The target was bL12, a protein of the large ribosomal subunit, and the binder was an antibody Fv.

Target sequence: MSVTKEQVIEFISNMTVLELSQFIKELEEKFGVSAAAPAVGMMMAAPTAASAEAEAEEKTEFDVILKEAGANKIAVIKVVRALTGLGLKEAKDKVDGAPSTLKEGVSKEDAEEAKKQLTEAGATVEVK

Starting heavy and light chains: VH: EVQLVESGGGLVQPGGSLRLSCAASGFTITKYWMHWVRQAPGKGLEWVASIYPDDGETYYADSVKGRFTISADTSKNTAYLQMNSLRAEDTAVYYCAREGSGISSLANAVIYWGQGTLVTVSS VL: DIQMTQSPSSLSASVGDRVTITCRASQSIGSRLAWYQQKPGKAPKLLIYSASRLQSGVPSRFSGSRSGTDFTLTISSLQPEDFATYYCQQAYIGILTFGQGTKVEIK

Backbone model:
């Protein structure tokens, strides 16, 4: 079933300002455009009214830090290998040497996916 | 600047052997997955073999297992593909390829490709 | 073994058309999928990594998306230089799997 313009408008209308700011950034990345030129007034209004909320959500690249491996290092090593493709020795060194960086400069979606999988394996993970 | 330069392709008879080389420059191959990917004329991309030179971990496609051996010489910064018992269906352009760093956002993607070297297996 | 099923195998489109190519993984691969463009006689070129991240130097008309195990490459407004074959690819600990390819022809 195709998505109509009315359905898109309804979706956008139900967003909070924070959600809308995130959505606009995703669209900018997706279409490779900047909202700079037509938004001089919007940029001034956005910085004053929504700027604190928008600024809280403007980070686009994240690091995934393994803080602790937990009780099941073997399970964590398997997840690290799947996420990174590192060689077995190197993956073991990352897990044994926690806190260690597992991913650098990845998207929020990828960082949260990594955190989820590592946490399910028993690790303590920080996304920052 | 990163470069991968393949060499060693040529014409060989069925049952013959050939050794491909991939000379790398601009990076050290030690902690990257190095791949051989081939493409038969008019066909798609087929992964052949890979090596992680740091610990010598290797993998092979089923179509080449037992016949091909991937290796690396880190002192020469070069990966190799030894191809034995060659068959007509091994005829292809063979690309050397490097995967992104495991901790980067480019992990699991092939970033750099060589120009390819043609291997023709024909009587 | 993970299989990548890519469709369509070929398509024809006019300059300016929106083109969509799909790739389906036989099991979950997360966002570990890349898209490549290959022109005749040339090595493949990376377009998209991590399912949706645009590689540096790639025009913004290219985009990627994921829904579960279904992945899509979209060209929002096809240009004459986009005549090429496109491949999806996944990697799992040193093992690569490519889709069969999609040949895009421009009239």
């Amino acid at each position: 079933m195709s998505v109509t313009k009315e359905q898109v408008i309804e979706f956008i209308s139900n967003m909070t300002v924070l959600e809308l700011s995130q959505f606009i950034k995703e669209l900018e990345e997706k279409f490779g455009v900047s909202a700079a030129a037509p938004a001089v007034g919007m940029m001034m209004a956005a910085p004053t009214a929504a700027s604190a909320e928008a600024e809280a959500e403007e980070k686009t690249e994240f690091d995934v830090i393994l803080k602790e491996a937990g009780a099941n290092k073997i399970a964590v090593i398997k997840v690290v290998r799947a996420l990174t493709g590192l060689g077995l020795k190197e993956a073991k060194d990352k897990v044994d040497g926690a806190p260690s960086t597992l991913k650098e400069g990845v998207s929020k979606e990828d960082a949260e996916e990594a955190k989820k999988q590592l946490t399910e394996a028993g690790a303590t993970v920080e996304v920052k | 600047e990163v470069q991968l330069v393949e060499s060693g392709g040529g014409l060989v008879q069925p049952g013959g052997s050939l050794r491909l080389s991939c000379a790398a420059s601009g990076f050290t191959i030690t902690k990257y997955w190095m791949h051989w990917v081939r493409q038969a004329p008019g066909k798609g991309l087929e992964w052949v073999a890979s090596i992680y030179p740091d610990d010598g971990e290797t993998y092979y496609a089923d179509s080449v297992k037992g016949r091909f051996t991937i290796s690396a010489d880190t002192s020469k910064n070069t990966a190799y593909l030894q191809m034995n018992s060659l068959r007509a269906e091994d005829t292809a352009v063979y690309y050397c390829a490097r995967e992104g760093s495991g901790i980067s956002s480019l992990a699991n993607a092939v970033i750099y490709w060589g120009q390819g070297t043609l291997v023709t297996v024909s009587s | 073994d993970i299989q990548m099923t890519q469709s369509p195998s070929s398509l024809s489109a006019s300059v300016g058309d929106r083109v969509t190519i799909t790739c389906r993984a036989s099991q979950s691969i997360g966002s570990r999928l890349a898209w490549y463009q290959q022109k005749p006689g040339k090595a493949p070129k990376l377009l998209i990594y991590s399912a949706s991240r645009l590689q540096s130097g790639v025009p913004s008309r290219f985009s990627g998306s994921r829904s579960g195990t279904d992945f899509t490459l979209t060209i929002s407004s096809l240009q004459p230089e986009d005549f090429a074959t496109y491949y999806c690819q996944q990697a799992y600990i040193g093992i690569l799997t490519f889709g069969q390819g999609t040949k895009v022809e421009i009239k």

The site combined a helix-and-loop stretch, target R81 to E90, with a strand, target T101 to V106, and nearby helical residues K94 and D110. Numbering runs sequentially along each chain, with no antibody scheme. Every structure and outcome here was computed, and nothing was measured.

## Design 1

We began with heavy K31V and D54L. Heavy K31 lay against target E90, while heavy D54 held a like charge near that glutamate. The pair scored below the start, which remained the working design. Leucine packed on target E90, but valine hardly reached it, the pose shifted, and heavy G102 lost its backbone hydrogen bond to target K103. Losing the lysine may have outweighed any relief from repulsion.

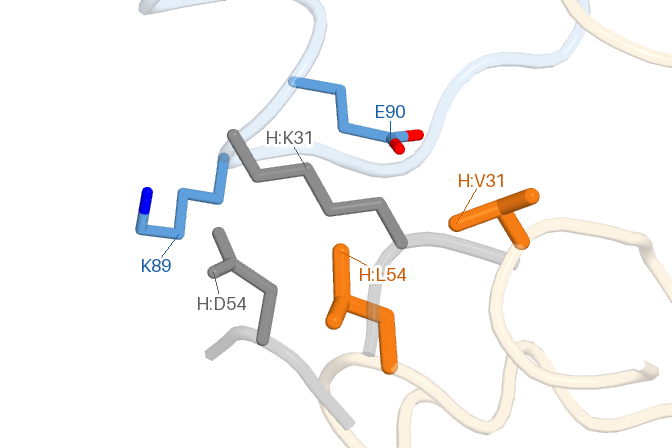
Heavy K31V and D54L near target K89 and E90, with old side chains gray, new ones orange and target residues blue. These views use one predicted model apiece and draw its polar contacts as dashes; a bond that most other predictions lack is treated as absent in the text.

## Design 2

Next came heavy Y52W and N108H. The tyrosine packed on target G87 and hydrogen-bonded to E90; the asparagine only grazed target L83 to G85. The calculation favored this pair, and it became the working design. Tryptophan covered target L86, G87 and E90, while histidine bonded to the backbone of target L83 and rested on T84. Fuller coverage of the loop probably paid for a lost bond from heavy D55 to the target L88 backbone.

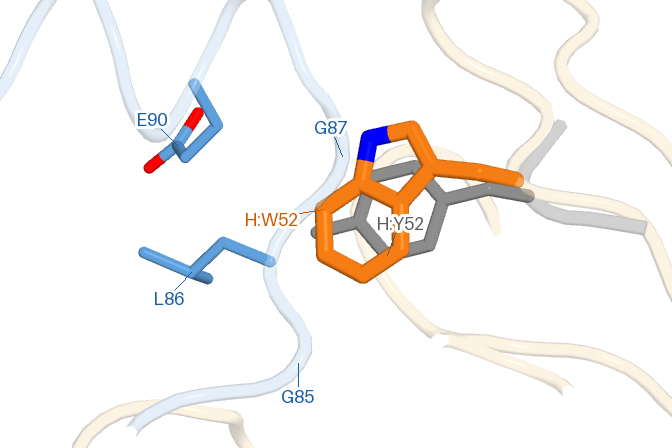
Heavy Y52W beside target G85, L86, G87 and E90.

## Design 3

Heavy I103L and S105T faced the target strand. The isoleucine packed on target L102 and E104, with a backbone-to-backbone bond to E104, and the serine touched target V106. These substitutions were computed to be unfavorable and were dropped. The pose moved, yet both positions kept their partners, so the contacts left the decline unexplained.

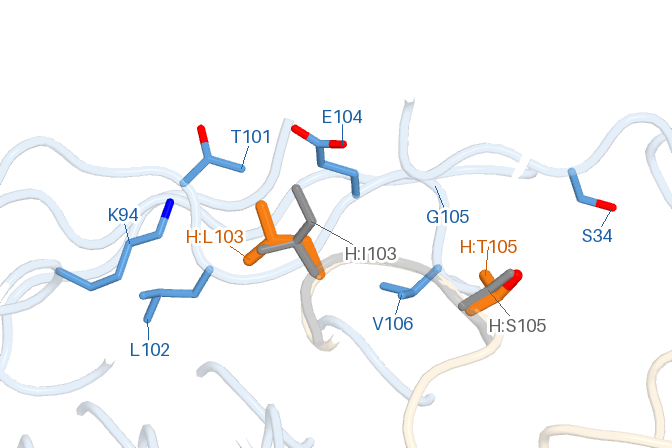
Heavy I103L and S105T near target L102, E104 and V106, with the old binder laid onto the new pose.

## Design 4

Heavy D55Q was paired with light R32L. The aspartate now hydrogen-bonded to the backbone of target K89, and the arginine brushed target A82. The design scored far below the working design and could not be placed with confidence. A short carboxylate suits a backbone NH, so glutamine may have fitted poorly, though the light substitution could also have been responsible.

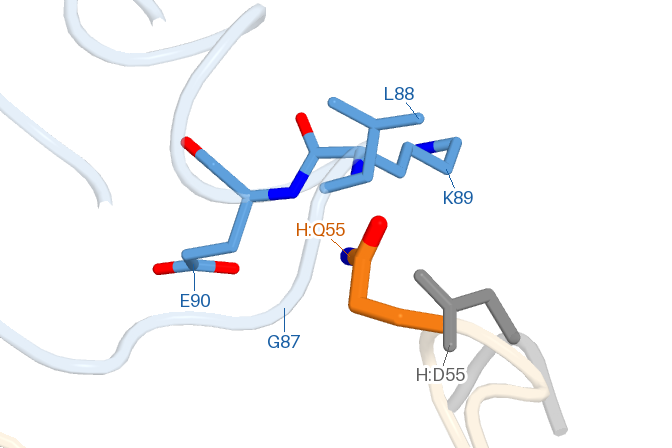
Heavy D55Q near target G87 to E90, laid onto the earlier design's pose.

## Design 5

Heavy T30N and L106N replaced two residues without steady target contact. The pair was predicted to be harmless, with no real gain, and was not kept. Neither asparagine found a lasting partner, which probably explained the indifference.

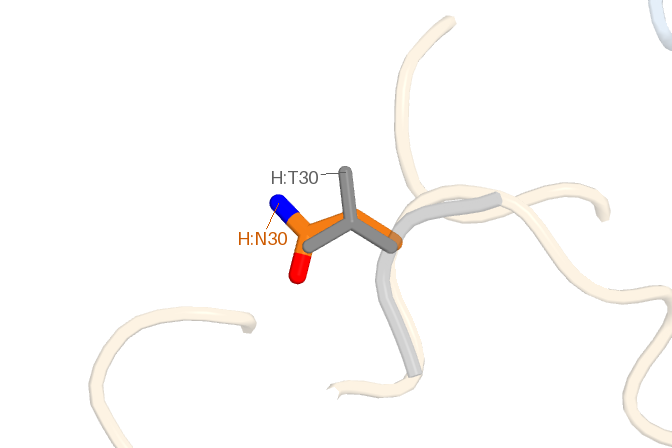
Heavy T30N, with no target residue close enough to draw.

## Design 6

This design combined heavy D55K and Y59G with light S50F and Y92F. Heavy D55 held the target K89 backbone and light Y92 packed on target A82; heavy Y59 and light S50 skimmed target R81 and D110, respectively. The calculation strongly disfavored the set, and no reliable pose emerged. Lysine cannot accept the aspartate's hydrogen bond and would bring positive charge toward target K89, one plausible cause among several.

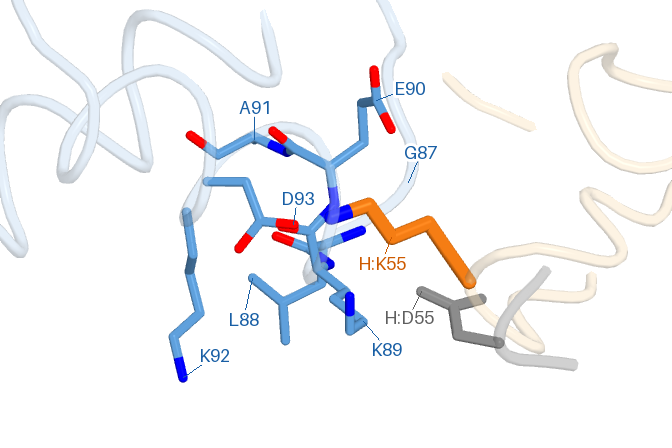
Heavy D55K near target G87 to D93, laid onto the earlier design's pose.

## Design 7

Heavy T30N returned alongside heavy I103M. The threonine had no steady partner, and the isoleucine lay on target L102 and E104. The result scored level with the working design, which stayed. Methionine kept the backbone bond and also reached target T101, but light R53 lost a bond to the target G105 backbone. Those effects may have cancelled.

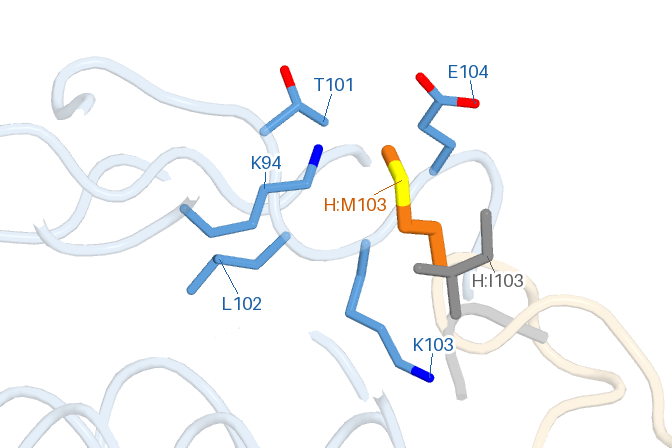
Heavy I103M against target T101 to E104.

## Design 8

Heavy I103M was then joined by heavy E99Q, S105P and I111V. Of the old residues, only heavy I103 and S105 steadily touched the target, both along its strand. The combination was computed to be favorable and was carried forward. Methionine again reached target T101 and proline packed on target G105, although light Y92 and I93 left target A82. Since I103M had brought no gain in design 7, its companions probably mattered, perhaps through proline stiffening the loop.

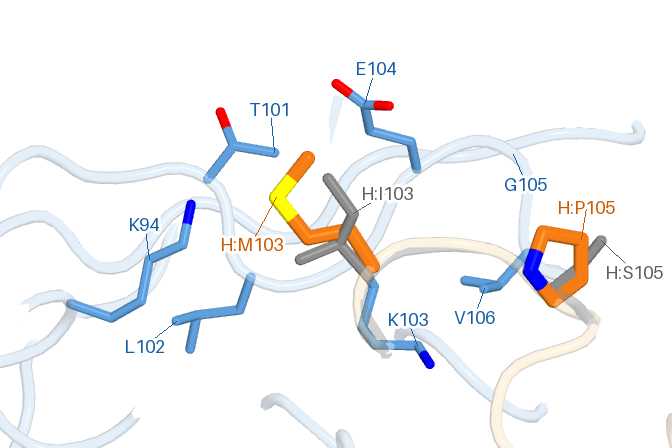
Heavy I103M and S105P along target T101 to V106.

## Design 9

Here the substitutions were heavy W52I, E57Y, M103E and P105D. Heavy W52 covered the target loop, and heavy M103 and P105 lay on the strand. Heavy E57 formed a salt bridge with target R81 and a bond to the L88 backbone. The set was predicted to be very harmful, leaving the binding mode uncertain. It disturbed both halves of the interface and probably brought acids near target E104 and D110, so no single cause stood out.

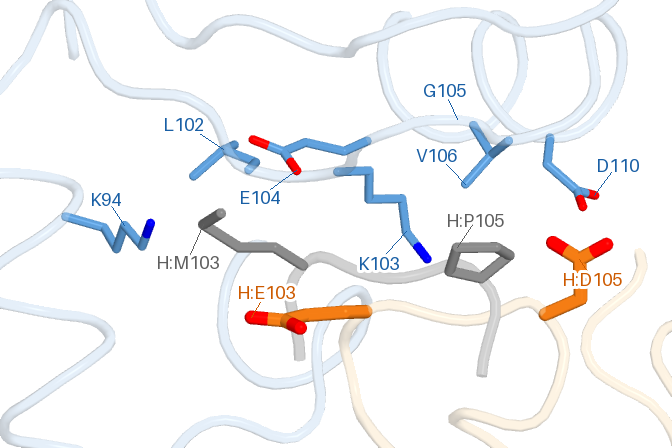
Heavy M103E and P105D near target L102 to V106 and D110.

## Design 10

Heavy E57I, G102S and H108Q came with light S31A. All four old residues made polar contacts: heavy E57 with target R81 and L88, heavy G102 with target K103, heavy H108 with target L83, and light S31 with target D110. This design fell far below the working design and had no trustworthy pose. Isoleucine and alanine lack hydrogen-bonding side chains, which likely contributed.

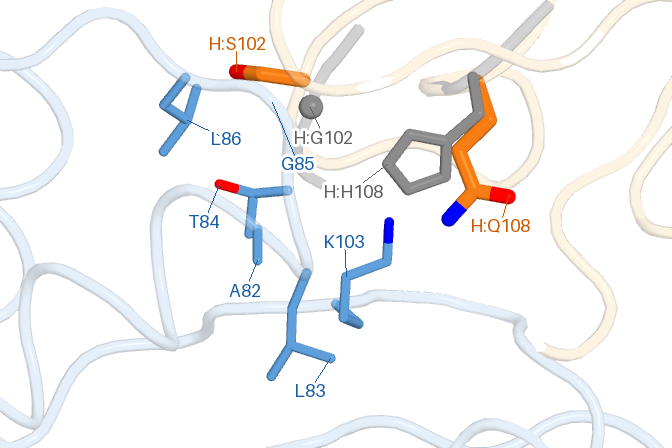
Heavy H108Q and G102S near target A82 to L86 and K103, laid onto the earlier design's pose.

## Design 11

Heavy S104A was tried with light I93W. The serine made a backbone bond with target K103, and the isoleucine packed on target R81 and G85. The pair was strongly disfavored by the calculation. Tryptophan kept those neighbors, but alanine only grazed the target, and heavy D55, E57 and G102 all lost bonds involving backbone. New links from heavy W52 to target E90 and light R66 to target E113 did not compensate. The larger ring may have pushed the partners out of register.

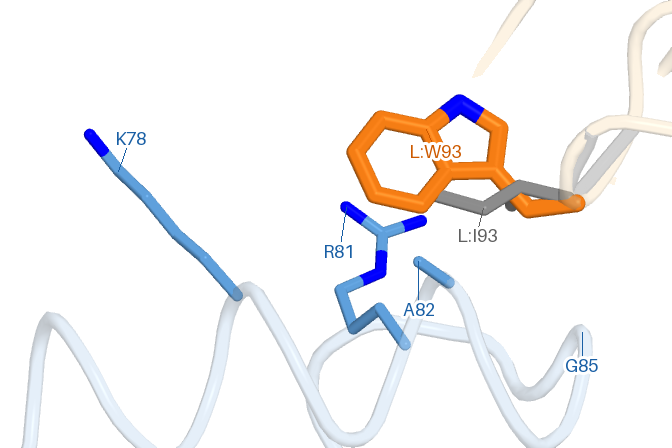
Light I93W near target K78, R81, A82 and G85, with the old binder laid onto the new pose.

## Design 12

Heavy D55F and E57S replaced the acids that held the target K89 and L88 backbone and paired with target R81. The change was computed to be highly unfavorable, and the complex could not be modelled confidently. With nothing else altered, this was the clearest sign that at least one of these positions mattered, probably as an anchor.

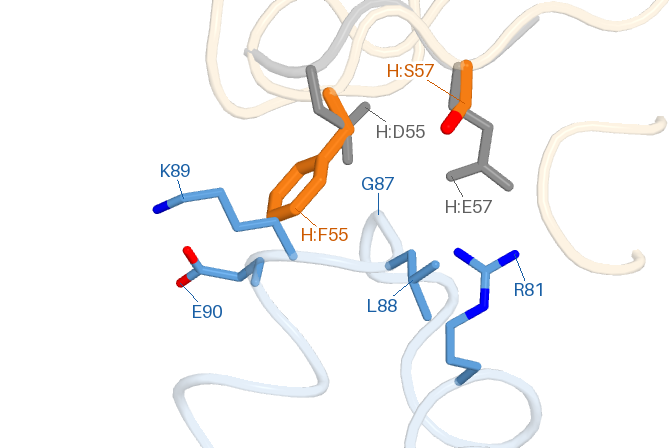
Heavy D55F and E57S near target R81 and G87 to E90, laid onto the earlier design's pose.

## Design 13

Heavy S101D accompanied light R53Q. The serine had no steady contact, whereas the arginine formed a salt bridge with target E61 and bonded to the G105 backbone. The pair scored above the working design and replaced it. Neither new residue held the target steadily, though heavy P105 gained packing on target V106. The contacts hardly explained the gain, but the arginine's bonds were evidently dispensable.

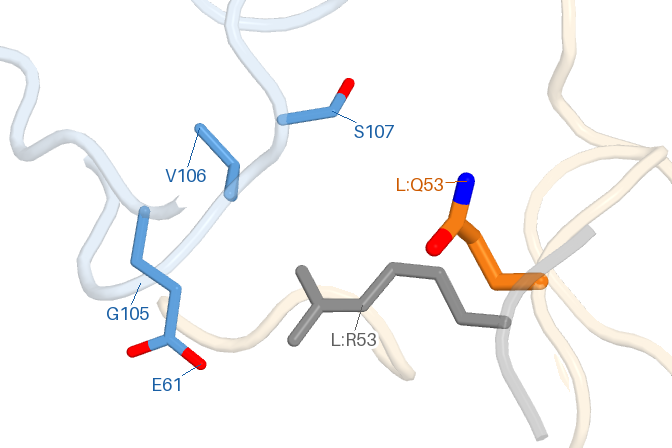
Light R53Q near target E61, G105, V106 and S107.

## Design 14

Heavy E57K and A107L were combined with light R32Y and S50N. Heavy E57 gripped target R81 and L88, while the other three made only glancing contacts. The calculation disfavored this by a wide margin and settled on no dependable pose. A lysine facing target R81 would turn attraction into repulsion, a likely cause though not an isolated one.

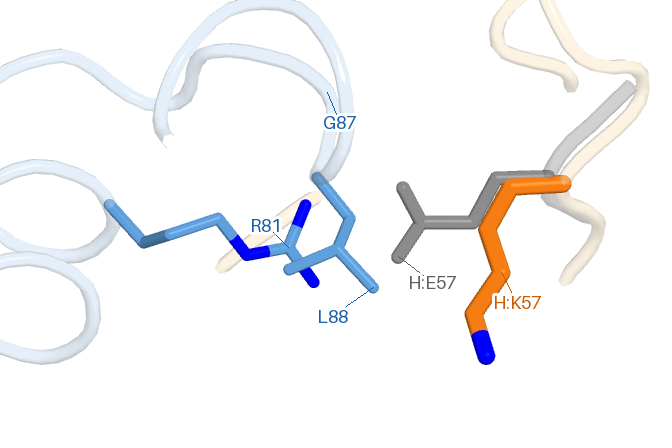
Heavy E57K near target R81, G87 and L88, laid onto the earlier design's pose.

## Design 15

Heavy W52Y, M103G and P105D came with light Q53R. The old heavy residues packed on the target loop and strand, and the glutamine had no steady partner. The set was predicted to be severely harmful and was discarded. Tyrosine bonded to target E90 but missed L86, and arginine merely skimmed the target. Glycine made backbone bonds without methionine's packing, and aspartate sat near the like charge of target D110. Heavy G102 and S104 also lost their bonds to target K103, suggesting a loosened hold on the strand.

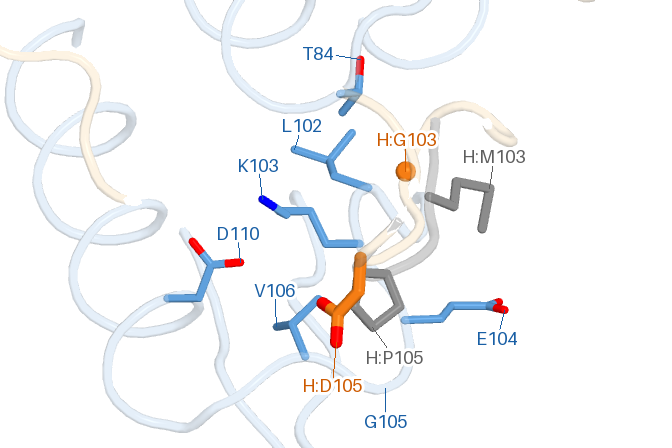
Heavy M103G and P105D near target T84, L102 to V106 and D110.

## What the target wanted

The best overall was design 13, which scored far above the start and had a confidently predicted interface. It carried heavy Y52W, E99Q, S101D, I103M, S105P, N108H and I111V, plus light R53Q.

Its sequences: VH: EVQLVESGGGLVQPGGSLRLSCAASGFTITKYWMHWVRQAPGKGLEWVASIWPDDGETYYADSVKGRFTISADTSKNTAYLQMNSLRAEDTAVYYCARQGDGMSPLAHAVVYWGQGTLVTVSS VL: DIQMTQSPSSLSASVGDRVTITCRASQSIGSRLAWYQQKPGKAPKLLIYSASQLQSGVPSRFSGSRSGTDFTLTISSLQPEDFATYYCQQAYIGILTFGQGTKVEIK

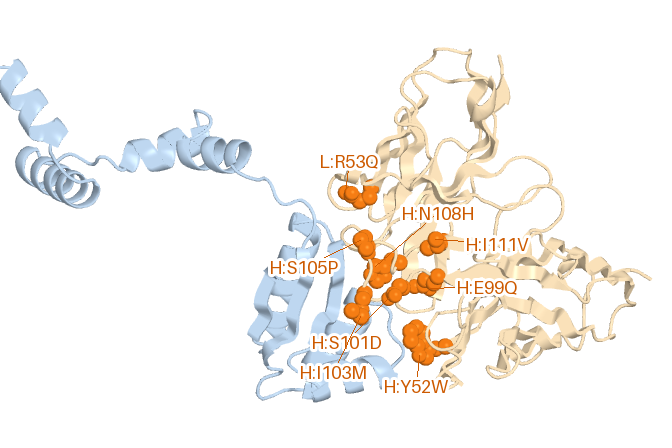
The final complex, with the target pale blue, the binder pale orange and side chains that differ from the start as orange spheres.

Substitutions always came in groups, so lessons about single positions remain inferences. Around the target loop, the predictions favored acids at heavy 55 and 57 to meet the exposed backbone and target R81, and lysine at heavy 31 to pair with target E90. They favored a broad aromatic at heavy 52, histidine at heavy 108 beside target L83 and T84, and isoleucine at light 93. Heavy W33, never varied, bonded to the target G85 backbone.

Along the target strand, they favored intact backbone hydrogen bonds from heavy 102 to 104, with nonpolar packing from methionine at heavy 103 and proline at heavy 105. They disfavored designs that put acids at those two packing positions, added bulk at light 93 or, most consistently, replaced heavy D55 or E57.